Engineer: A loop phenylalanine, touched by several binder side chains at once, marks this site on the target, an amino acid ABC transporter ATP-binding protein from Bacillota. The binder is a nanobody.

The target sequence is: MNDNSSLIVVDDVKKYYNDGEIKALDGVSTDIRKGEVVVIIGPSGSGKSTLLRTLNLLEHPTDGKIIFDGVNLMDKNVNINLHRQKMGMVFQHFNLFPHMTVLKNMTIAPMKLLKKSKEEAEKKAMELLNVVNLADRAEAYPAQLSGGQKQRVAIARSLCMDPEVMLFDEPTSALDPEMVGEVLAVMKDLANQGMTMAVVTHEMAFAREVASRVIFMADGKIVEEGTPSEIFDNPKNERLKQFLSKVI

The starting nanobody is: QWQLVESGGGLVQAGGSLRLSCTASGFTDNDYIIGWYRQTAGNEREWVAFIYALGITTYADSVEGRFTISRDNAKNTVYLQMNSLKPEDTAVYYCAATAFDFRRRRSQLYWGQGTPVTVSS

The predicted pose of the binder on its target:
């Protein structure tokens, strides 16, 4: 199926703090196409997480446009929460409601925002808990879970909304090393199923295995982008070469 | 240094409205869950409302339909609009946020100082 239409268009996006003294994004243009897995890499302070968070306007651009499925999210007449419902987001810090069970964490949004019955929402939630091998934890609270389990719940929770794109903001960086593989396995399965994904990560083996495209950022700008082979095996820009020499 | 600062509490008659605000400082990103607890004299703090970074909200049964939580990420501020207030809503209202503590490598719940609300009949 030839679907070359962009799901997300980033058009000359800037994000400044302190009246322009800090330029977290300084003119970034790119897109994310349906079914594409885009991995964003770069050093600390490069703007990669800021870029990811502008895609759903968690970070509001200072200038430029974010267009989602043909809608300019910067338009003040747009109800951003309606469009965010189509975008799953997985944070470094899990962001599970601590006073709710796993099952309740997964069902609250489908019930309140998609108007699903409790029965419909719980059926889907249990199916997705089985997919991430946590069906036996449905009645647990987040405090009873490992970091890896929390992150798999966070992914499953986002999938309960049937998102058009999944945004991952350093999803393994807060995990002990032995837990990283279980979260990456879930993400690899999503990529193999054709999920549109944008991922900020330092897991270069993951990027090599599943990415359609890799974007290298530095100083709030896209410096180089291409396939994993082009970026990892044939880097052209000296800053990218230096970055890769420190991380690979 | 993170900090949660509440405002907007006060005295109101039953059936009235108040809007509480909580400004978060020291949090440089918007990926935390934030919301409100309340505490009546002699009781433990009880959950009232929380908002997830992506705009998903949850409410205690006792306040659903009457209270609305909202978030202005540009101002790092969370609001609790409290309508149709009842004397039972009298409490000290605390802003609370779940954020990751990098030094301890675990999530912690952080608290504001509290803002008293009194609903008279």
């Amino acid at each position: 199926m030839n679907d070359n239409s962009s799901l997300i268009v980033v058009d000359d996006v800037k994000k400044y703090y302190n009246d322009g003294e800090i330029k977290a994004l300084d003119g970034v243009s790119t897109d994310i196409r349906k079914g594409e897995v885009v991995v964003i890499i770069g050093p600390s302070g490069s703007g990669k997480s800021t870029l990811l968070r502008t895609l759903n306007l968690l970070e509001h651009p200072t200038d430029g446009k974010i267009i989602f499925d043909g809608v300019n999210l910067m338009d003040k007449n747009v109800n951003i929460n309606l469009h965010r419902q189509k975008m799953g987001m997985v944070f470094q810090h899990f962001n599970l409601f601590p006073h709710m069970t796993v099952l309740k964490n997964m069902t609250i949004a489908p019930m309140k925002l998609l108007k699903k019955s409790k029965e419909e929402a719980e059926k889907k939630a249990m199916e997705l808990l089985n997919v991430v091998n946590l069906a036996d934890r449905a009645e647990a609270y987040p405090a009873q879970l490992s970091g890896g389990q929390k992150q798999r719940v966070a992914i499953a929770r986002s999938l309960c909304m049937d998102p058009e794109v999944m945004l991952f903001d350093e999803p393994t960086s807060a995990l002990d090393p032995e837990m990283v593989g279980e979260v990456l396995a879930v993400m690899k399965d999503l990529a193999n199923q054709g999920m549109t994904m944008a991922v900020v990560t330092h897991e270069m083996a993951f990027a090599r295995e599943v990415a359609s495209r890799v974007i290298f950022m530095a100083d709030g700008k896209i410096v180089e982008e291409g396939t994993p082979s082009e970026i990892f095996d044939n880097p052209k820009n000296e800053r990218l070469k230096q970055f890769l020499s420190k991380v690979i | 240094q993170w900090q949660l600062v509440e405002s907007g509490g006060g005295l109101v008659q039953a059936g009235g409205s108040l809007r509480l605000s909580c400004t978060a400082s020291g949090f440089t990103d918007n990926d935390y869950i934030i919301g409100w607890y309340r505490q009546t004299a002699g009781n433990e703090r009880e959950w009232v409302a929380f908002i997830y970074a992506l705009g998903i909200t949850t409410y205690a049964d006792s306040v659903e339909g009457r209270f609305t939580i909202s978030r202005d990420n540009a101002k790092n501020t969370v609001y609790l609009q409290m309508n149709s207030l009842k004397p039972e809503d009298t409490a000290v209202y605390y802003c609370a946020a779940t954020a990751f503590d990098f030094r301890r490598r675990r999530s912690q719940l952080y608290w504001g100082q509290g803002t008293p609300v009194t609903v008279s009949s």

Analyst: Every complex here is a model, and every binding outcome is a prediction drawn from those models, not a measurement. Numbering runs sequentially along each chain, without an antibody scheme. Each candidate is built on and compared with the baseline, the best design so far.

Engineer: Does mutating alanine 53 to glycine, in CDR2, do anything to binding at all?

Analyst: Yes, it is predicted to weaken it. The binder's Ala53 rests against the target's Phe91, and with glycine the model finds no reliable bound arrangement. Losing the methyl group and loosening the backbone could both contribute. Alanine stays.

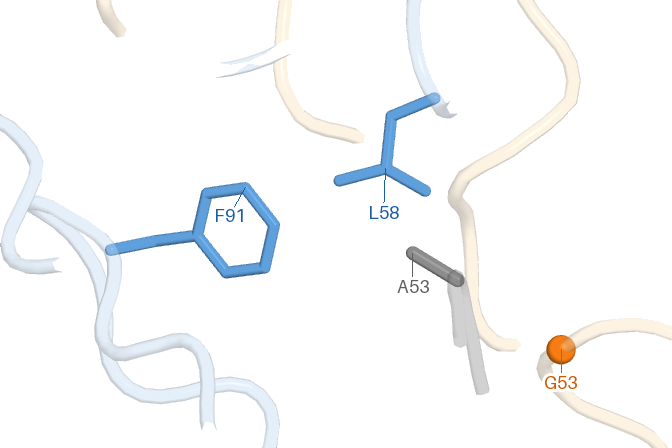
Alanine 53 to glycine, with the old side chain in gray, the new residue in orange, and target Leu58 and Phe91 in blue. In every panel, a dashed line is a polar contact in that particular model; the text counts only contacts that most of the models share.

Engineer: Does aspartate 31 to glutamine, in CDR1, hurt binding?

Analyst: Yes, it hurts predicted binding. The binder's Asp31 forms a salt bridge with target Arg53, lies against target Phe91 and makes a backbone hydrogen bond to target Asn95. The glutamine candidate cannot be placed with confidence, but a neutral amide cannot replace that charge pair, which is the likely problem. The baseline stands.

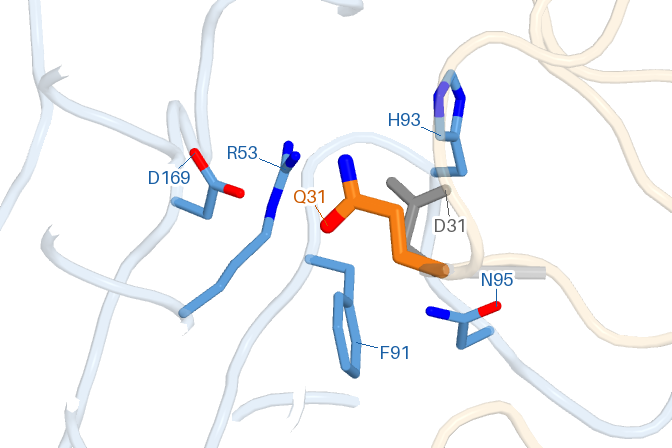
Aspartate 31 to glutamine, with target Arg53, Phe91, His93 and Asn95.

Engineer: Should threonine 58 to asparagine, in CDR2, be considered a downgrade from the baseline?

Analyst: Yes, a predicted downgrade. The binder's Thr58 sits against the target's Met100 and Ile108, both nonpolar. Asparagine lacks threonine's methyl group and probably suits them less well, though its complex is too uncertain to show new contacts. Threonine remains.

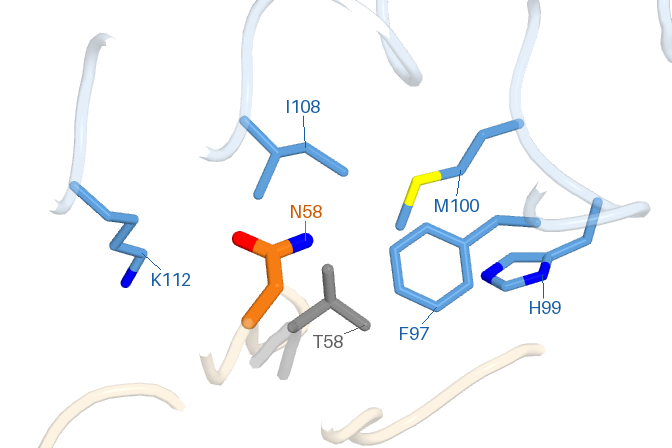
Threonine 58 to asparagine, with target Phe97, His99, Met100 and Ile108.

Engineer: True or false: tyrosine 52 to asparagine together with alanine 53 to valine, both in CDR2, changes binding very little.

Analyst: False; predicted binding improves greatly, and both mutations enter the baseline. The binder's Tyr52 contacts target Phe91, Asn95, Phe97 and Arg157, with a hydrogen bond to that arginine. Asn52 keeps only Phe97, while Val53 meets Phe91 as alanine does.

Nearby, binder Leu54 trades target Met89 for Leu58, and binder Ile56 gains target Phe97 and Ile108. Binder Thr58 loses target Ile108, and framework Glu64 loses its salt bridge to target Lys112. Perhaps removing the bulky ring lets the loop settle while valine adds nonpolar surface, but neither mutation can take the credit alone.

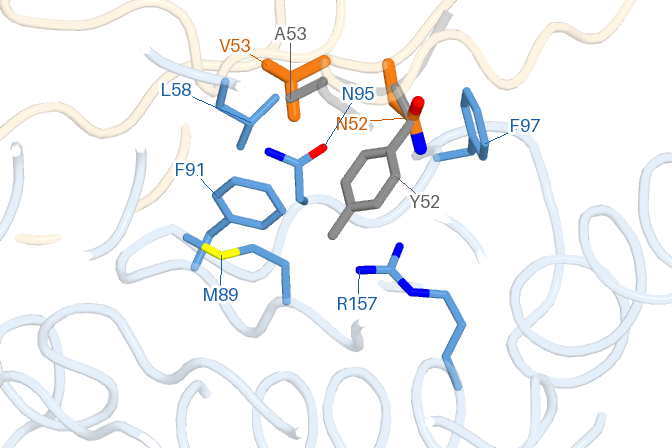
Tyrosine 52 to asparagine and alanine 53 to valine, with target Phe91, Asn95, Phe97 and Arg157.

Engineer: Is binding lost with leucine 54 to tyrosine, also in CDR2?

Analyst: Yes, modelled binding declines. The binder's Leu54 lies against target Leu58 and Phe91. Tyrosine keeps Phe91, gives up Leu58, reaches target Arg84 and hydrogen bonds to target Asn56. Hydrogen bonds also appear from binder Thr58 to target His99 and from binder Arg105 to the backbone of target Ser173. These additions apparently do not make up for leucine's fit, so leucine stays.

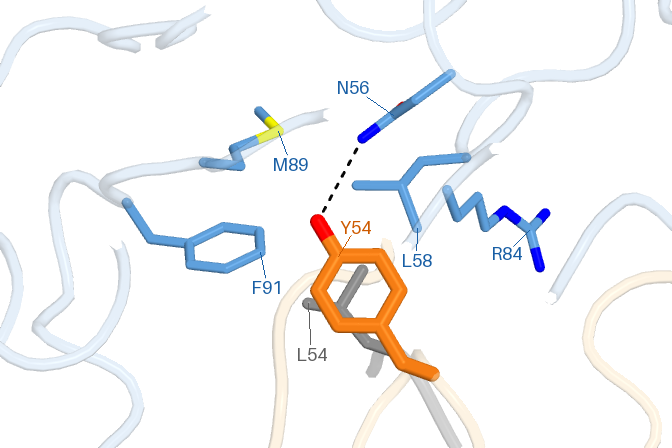
Leucine 54 to tyrosine, with target Asn56, Leu58, Arg84 and Phe91.

Engineer: Does pairing asparagine 52 to isoleucine in CDR2 with arginine 105 to isoleucine in CDR3 do anything to binding?

Analyst: Yes, it is predicted to weaken it severely. In the baseline, Asn52 touches target Phe97 and Arg105 hydrogen bonds to the backbone of target Leu175. The candidate yields no trustworthy complex. An isoleucine side chain cannot make that hydrogen bond, and its branching might crowd position 52, but the effects cannot be separated. Neither mutation is kept.

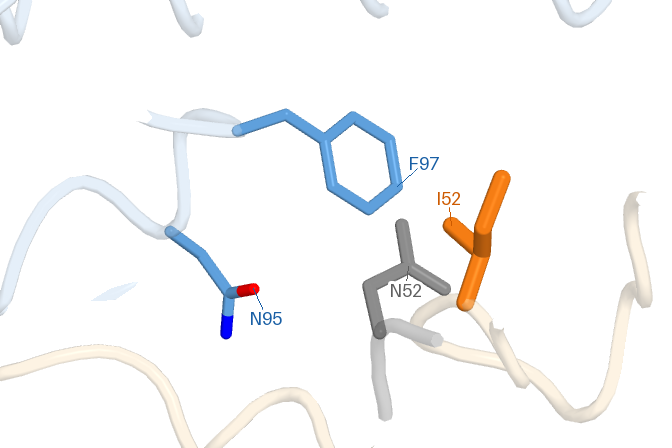
Asparagine 52 to isoleucine, with target Asn95 and Phe97.

Engineer: Does serine 107 to aspartate, in CDR3, hurt binding?

Analyst: No, it is predicted to help, and it joins the baseline. The binder's Ser107 only grazes target His93 and Phe94, and aspartate just brushes target Phe94 and Lys150. Such light contact explains little, but attraction between the new negative charge and the lysine is plausible.

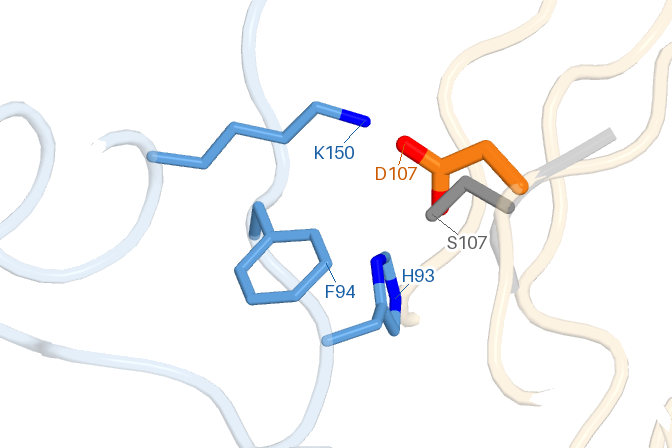
Serine 107 to aspartate, with target His93, Phe94 and Lys150.

Engineer: Would leucine 54 to glycine, back in CDR2, count as a downgrade?

Analyst: Yes, a computed downgrade. Where the binder's leucine covers target Leu58 and Phe91, glycine makes no consistent contact. Leaving that hydrophobic patch uncovered probably accounts for the decline, and the baseline holds.

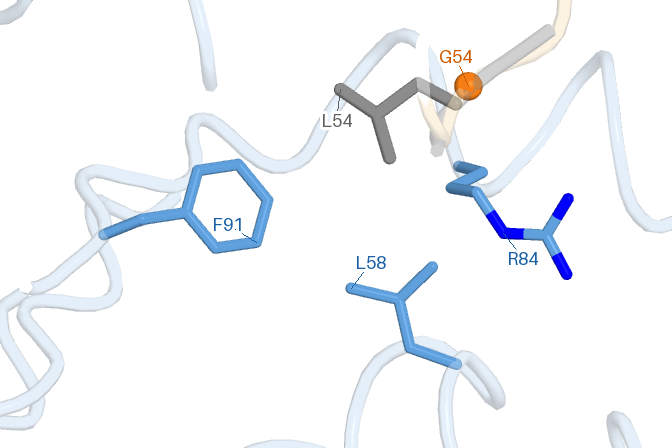
Leucine 54 to glycine, with target Leu58, Arg84 and Phe91.

Engineer: True or false: isoleucine 56 to alanine, in the same loop, changes binding very little.

Analyst: False; predicted binding deteriorates sharply. The binder's Ile56 nestles among the target's loop residue Phe97 and helical residues Ile108 and Leu113. Alanine scarcely reaches Phe97. Binder Asp31, Val53 and Arg105 gain packing against target Arg53, Leu58 and Asp176 respectively, yet that seems a poor exchange for filling the hydrophobic cluster. Isoleucine stays.

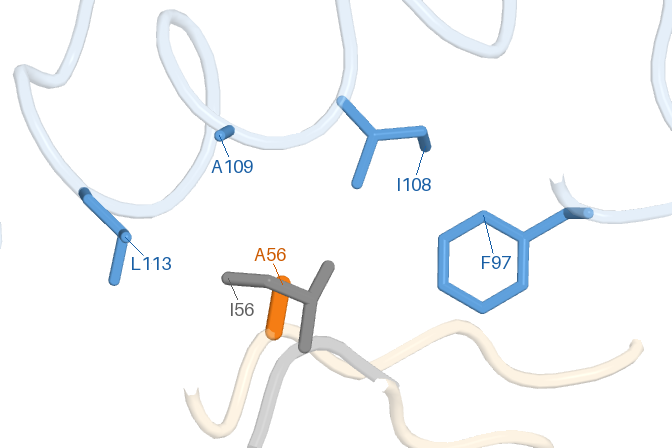
Isoleucine 56 to alanine, with target Phe97, Ile108, Ala109 and Leu113.

Engineer: Is binding lost with asparagine 52 to glutamine, in CDR2?

Analyst: Yes, it is expected to decline, so asparagine remains. Both amides lie against target Phe97, and the contacts do not explain the difference. The extra methylene may simply fit less comfortably.

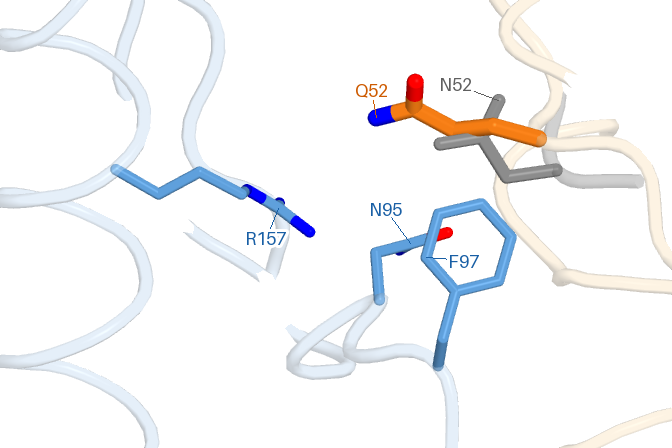
Asparagine 52 to glutamine, with target Asn95, Phe97 and Arg157.

Engineer: Does phenylalanine 100 to tyrosine, in CDR3, do anything to binding at all?

Analyst: Not really, it is predicted to be neutral. The binder's Phe100 contacts target His93, Phe94 and Ala174, and tyrosine retains Phe94 and Ala174. The shared aromatic ring seems to do the work, with no evident benefit from the hydroxyl. The baseline keeps phenylalanine.

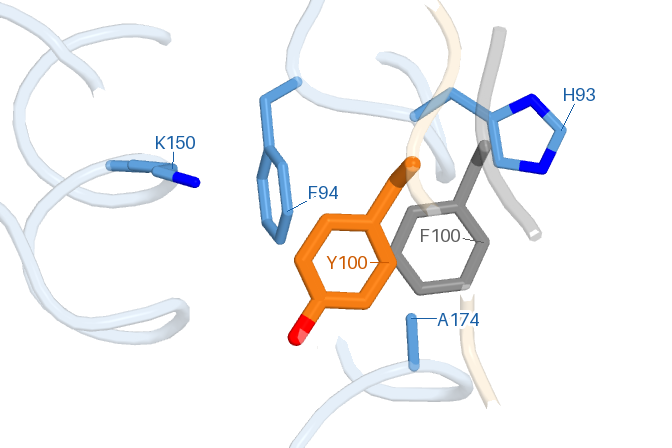
Phenylalanine 100 to tyrosine, with target His93, Phe94, Lys150 and Ala174.

Engineer: Does valine 53 to lysine, in CDR2, hurt binding?

Analyst: Yes, it hurts modelled binding badly. The binder's Val53 rests on target Phe91. Lysine instead lies against target Leu58 and brings its positive charge close to the target's Arg53. Binder Asp31 also loses its backbone hydrogen bond to target Asn95. Charge repulsion and the lost Phe91 contact are likely causes, and valine stays.

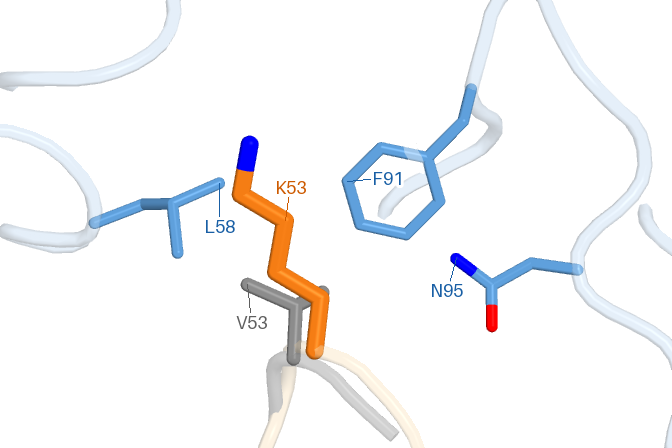
Valine 53 to lysine, with target Leu58, Phe91 and Asn95.

Engineer: Should we regard threonine 98 to tyrosine, in CDR3, as a downgrade?

Analyst: No, a predicted upgrade, and it becomes the baseline. The binder's Thr98 hardly reaches the target's Pro98, whereas tyrosine packs against it. Binder Phe50 now contacts the same proline. Aromatic faces pair well with proline rings, which probably explains the gain.

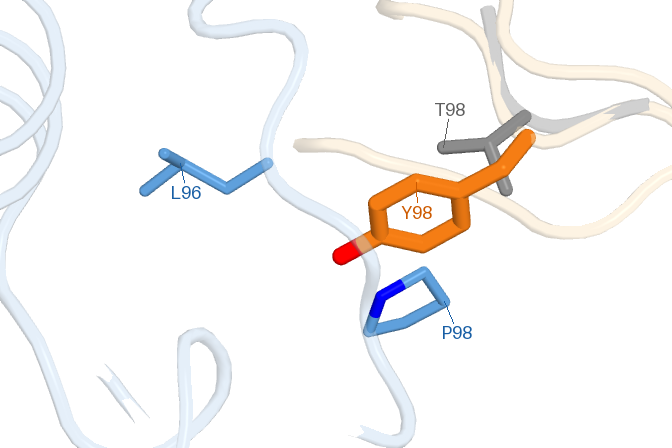
Threonine 98 to tyrosine, with target Leu96 and Pro98.

Engineer: True or false: at that same position, tyrosine 98 to tryptophan changes binding very little.

Analyst: True, according to the prediction. Tryptophan keeps the contact with target Pro98 and adds a hydrogen bond to the backbone of target Leu96, while binder Arg105 loses one to the backbone of target Ala174. Those changes may offset each other, and either ring appears to suit the proline. Tyrosine is carried forward.

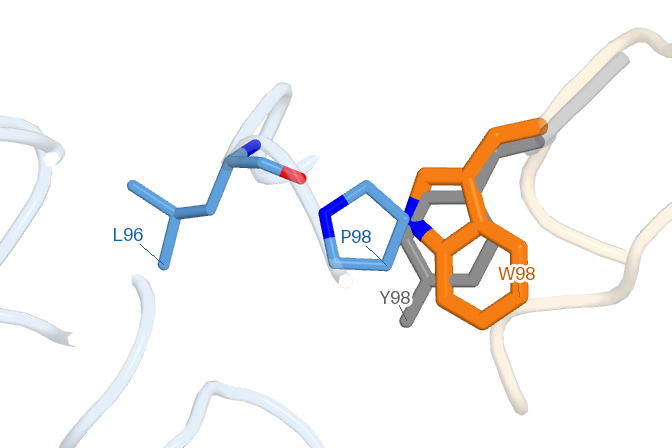
Tyrosine 98 to tryptophan, with target Leu96 and Pro98.

Engineer: Is binding lost with leucine 54 to asparagine, in CDR2?

Analyst: Yes, computed binding declines. Asparagine is close to leucine in size but polar, and it gives up target Leu58 and Phe91 without finding a lasting partner. Taken with tyrosine and glycine, this suggests the position needs both moderate bulk and nonpolar character. Leucine remains.

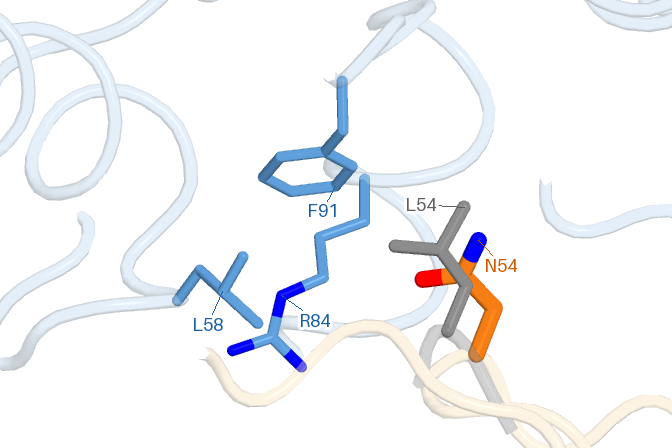
Leucine 54 to asparagine, with target Leu58, Arg84 and Phe91.

Engineer: Does phenylalanine 50 to methionine, in CDR2, do anything to binding?

Analyst: Not really, the prediction is about the same. Both side chains lie against target Phe97, Pro98 and His99, although binder Phe102 loses its contact with target His93 in this candidate. A flexible hydrophobic chain seems able to stand in for the ring. The baseline keeps phenylalanine.

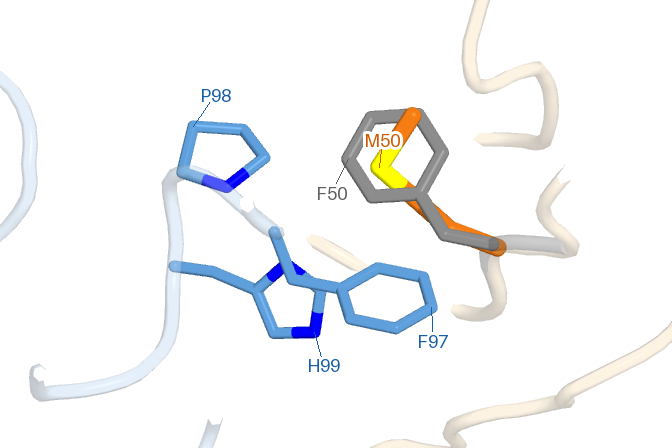
Phenylalanine 50 to methionine, with target Phe97, Pro98 and His99.

Engineer: Which design ranks best overall?

Analyst: The one carrying tyrosine 52 to asparagine, alanine 53 to valine, threonine 98 to tyrosine and serine 107 to aspartate. Its predicted binding is far better than the start's, and its interface is modelled with confidence. In that model, binder Asp107 forms a salt bridge with target Lys150, supporting the idea of charge attraction.

Its sequence is: QWQLVESGGGLVQAGGSLRLSCTASGFTDNDYIIGWYRQTAGNEREWVAFINVLGITTYADSVEGRFTISRDNAKNTVYLQMNSLKPEDTAVYYCAAYAFDFRRRRDQLYWGQGTPVTVSS

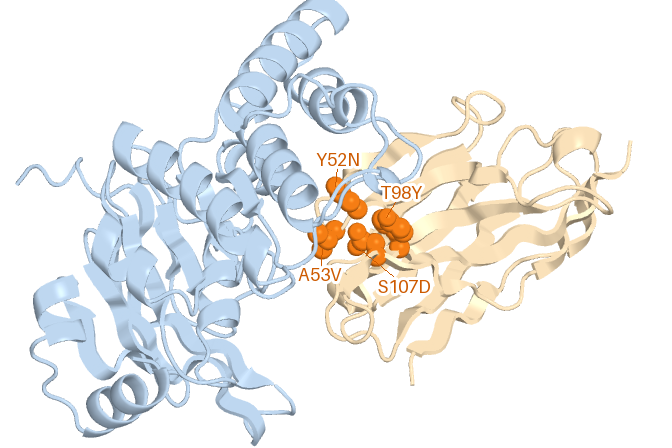
The whole final complex, with the target in pale blue, the binder in pale orange and the side chains that differ from the start as orange spheres.

Engineer: So what does this target want from a binder?

Analyst: The predictions favor a largely hydrophobic CDR2. Binder Val53 covers target Phe91, Leu54 covers target Leu58 and Phe91, and Ile56 fits among target Phe97, Ile108 and Leu113. Beside them, the models prefer a compact asparagine at 52, in company with Val53, and threonine at 58 against target Met100 and Ile108.

They also favor an aromatic ring at binder position 98 against target Pro98, whether tyrosine or tryptophan. Binder position 100 accepts phenylalanine or tyrosine, and position 50 phenylalanine or methionine. Complementary charges complete the interface, with binder Asp31 at target Arg53, binder Asp107 at target Lys150 and binder Arg105 at target Asp176, though no candidate isolates Arg105's contribution.

The predictions argue against neutralizing binder Asp31, putting glycine or a positive charge at 53, shrinking Ile56, lengthening Asn52, or making 54 or 58 more polar. Extra hydrogen bonds do not guarantee better modelled binding here, so preserving the nonpolar fit comes first.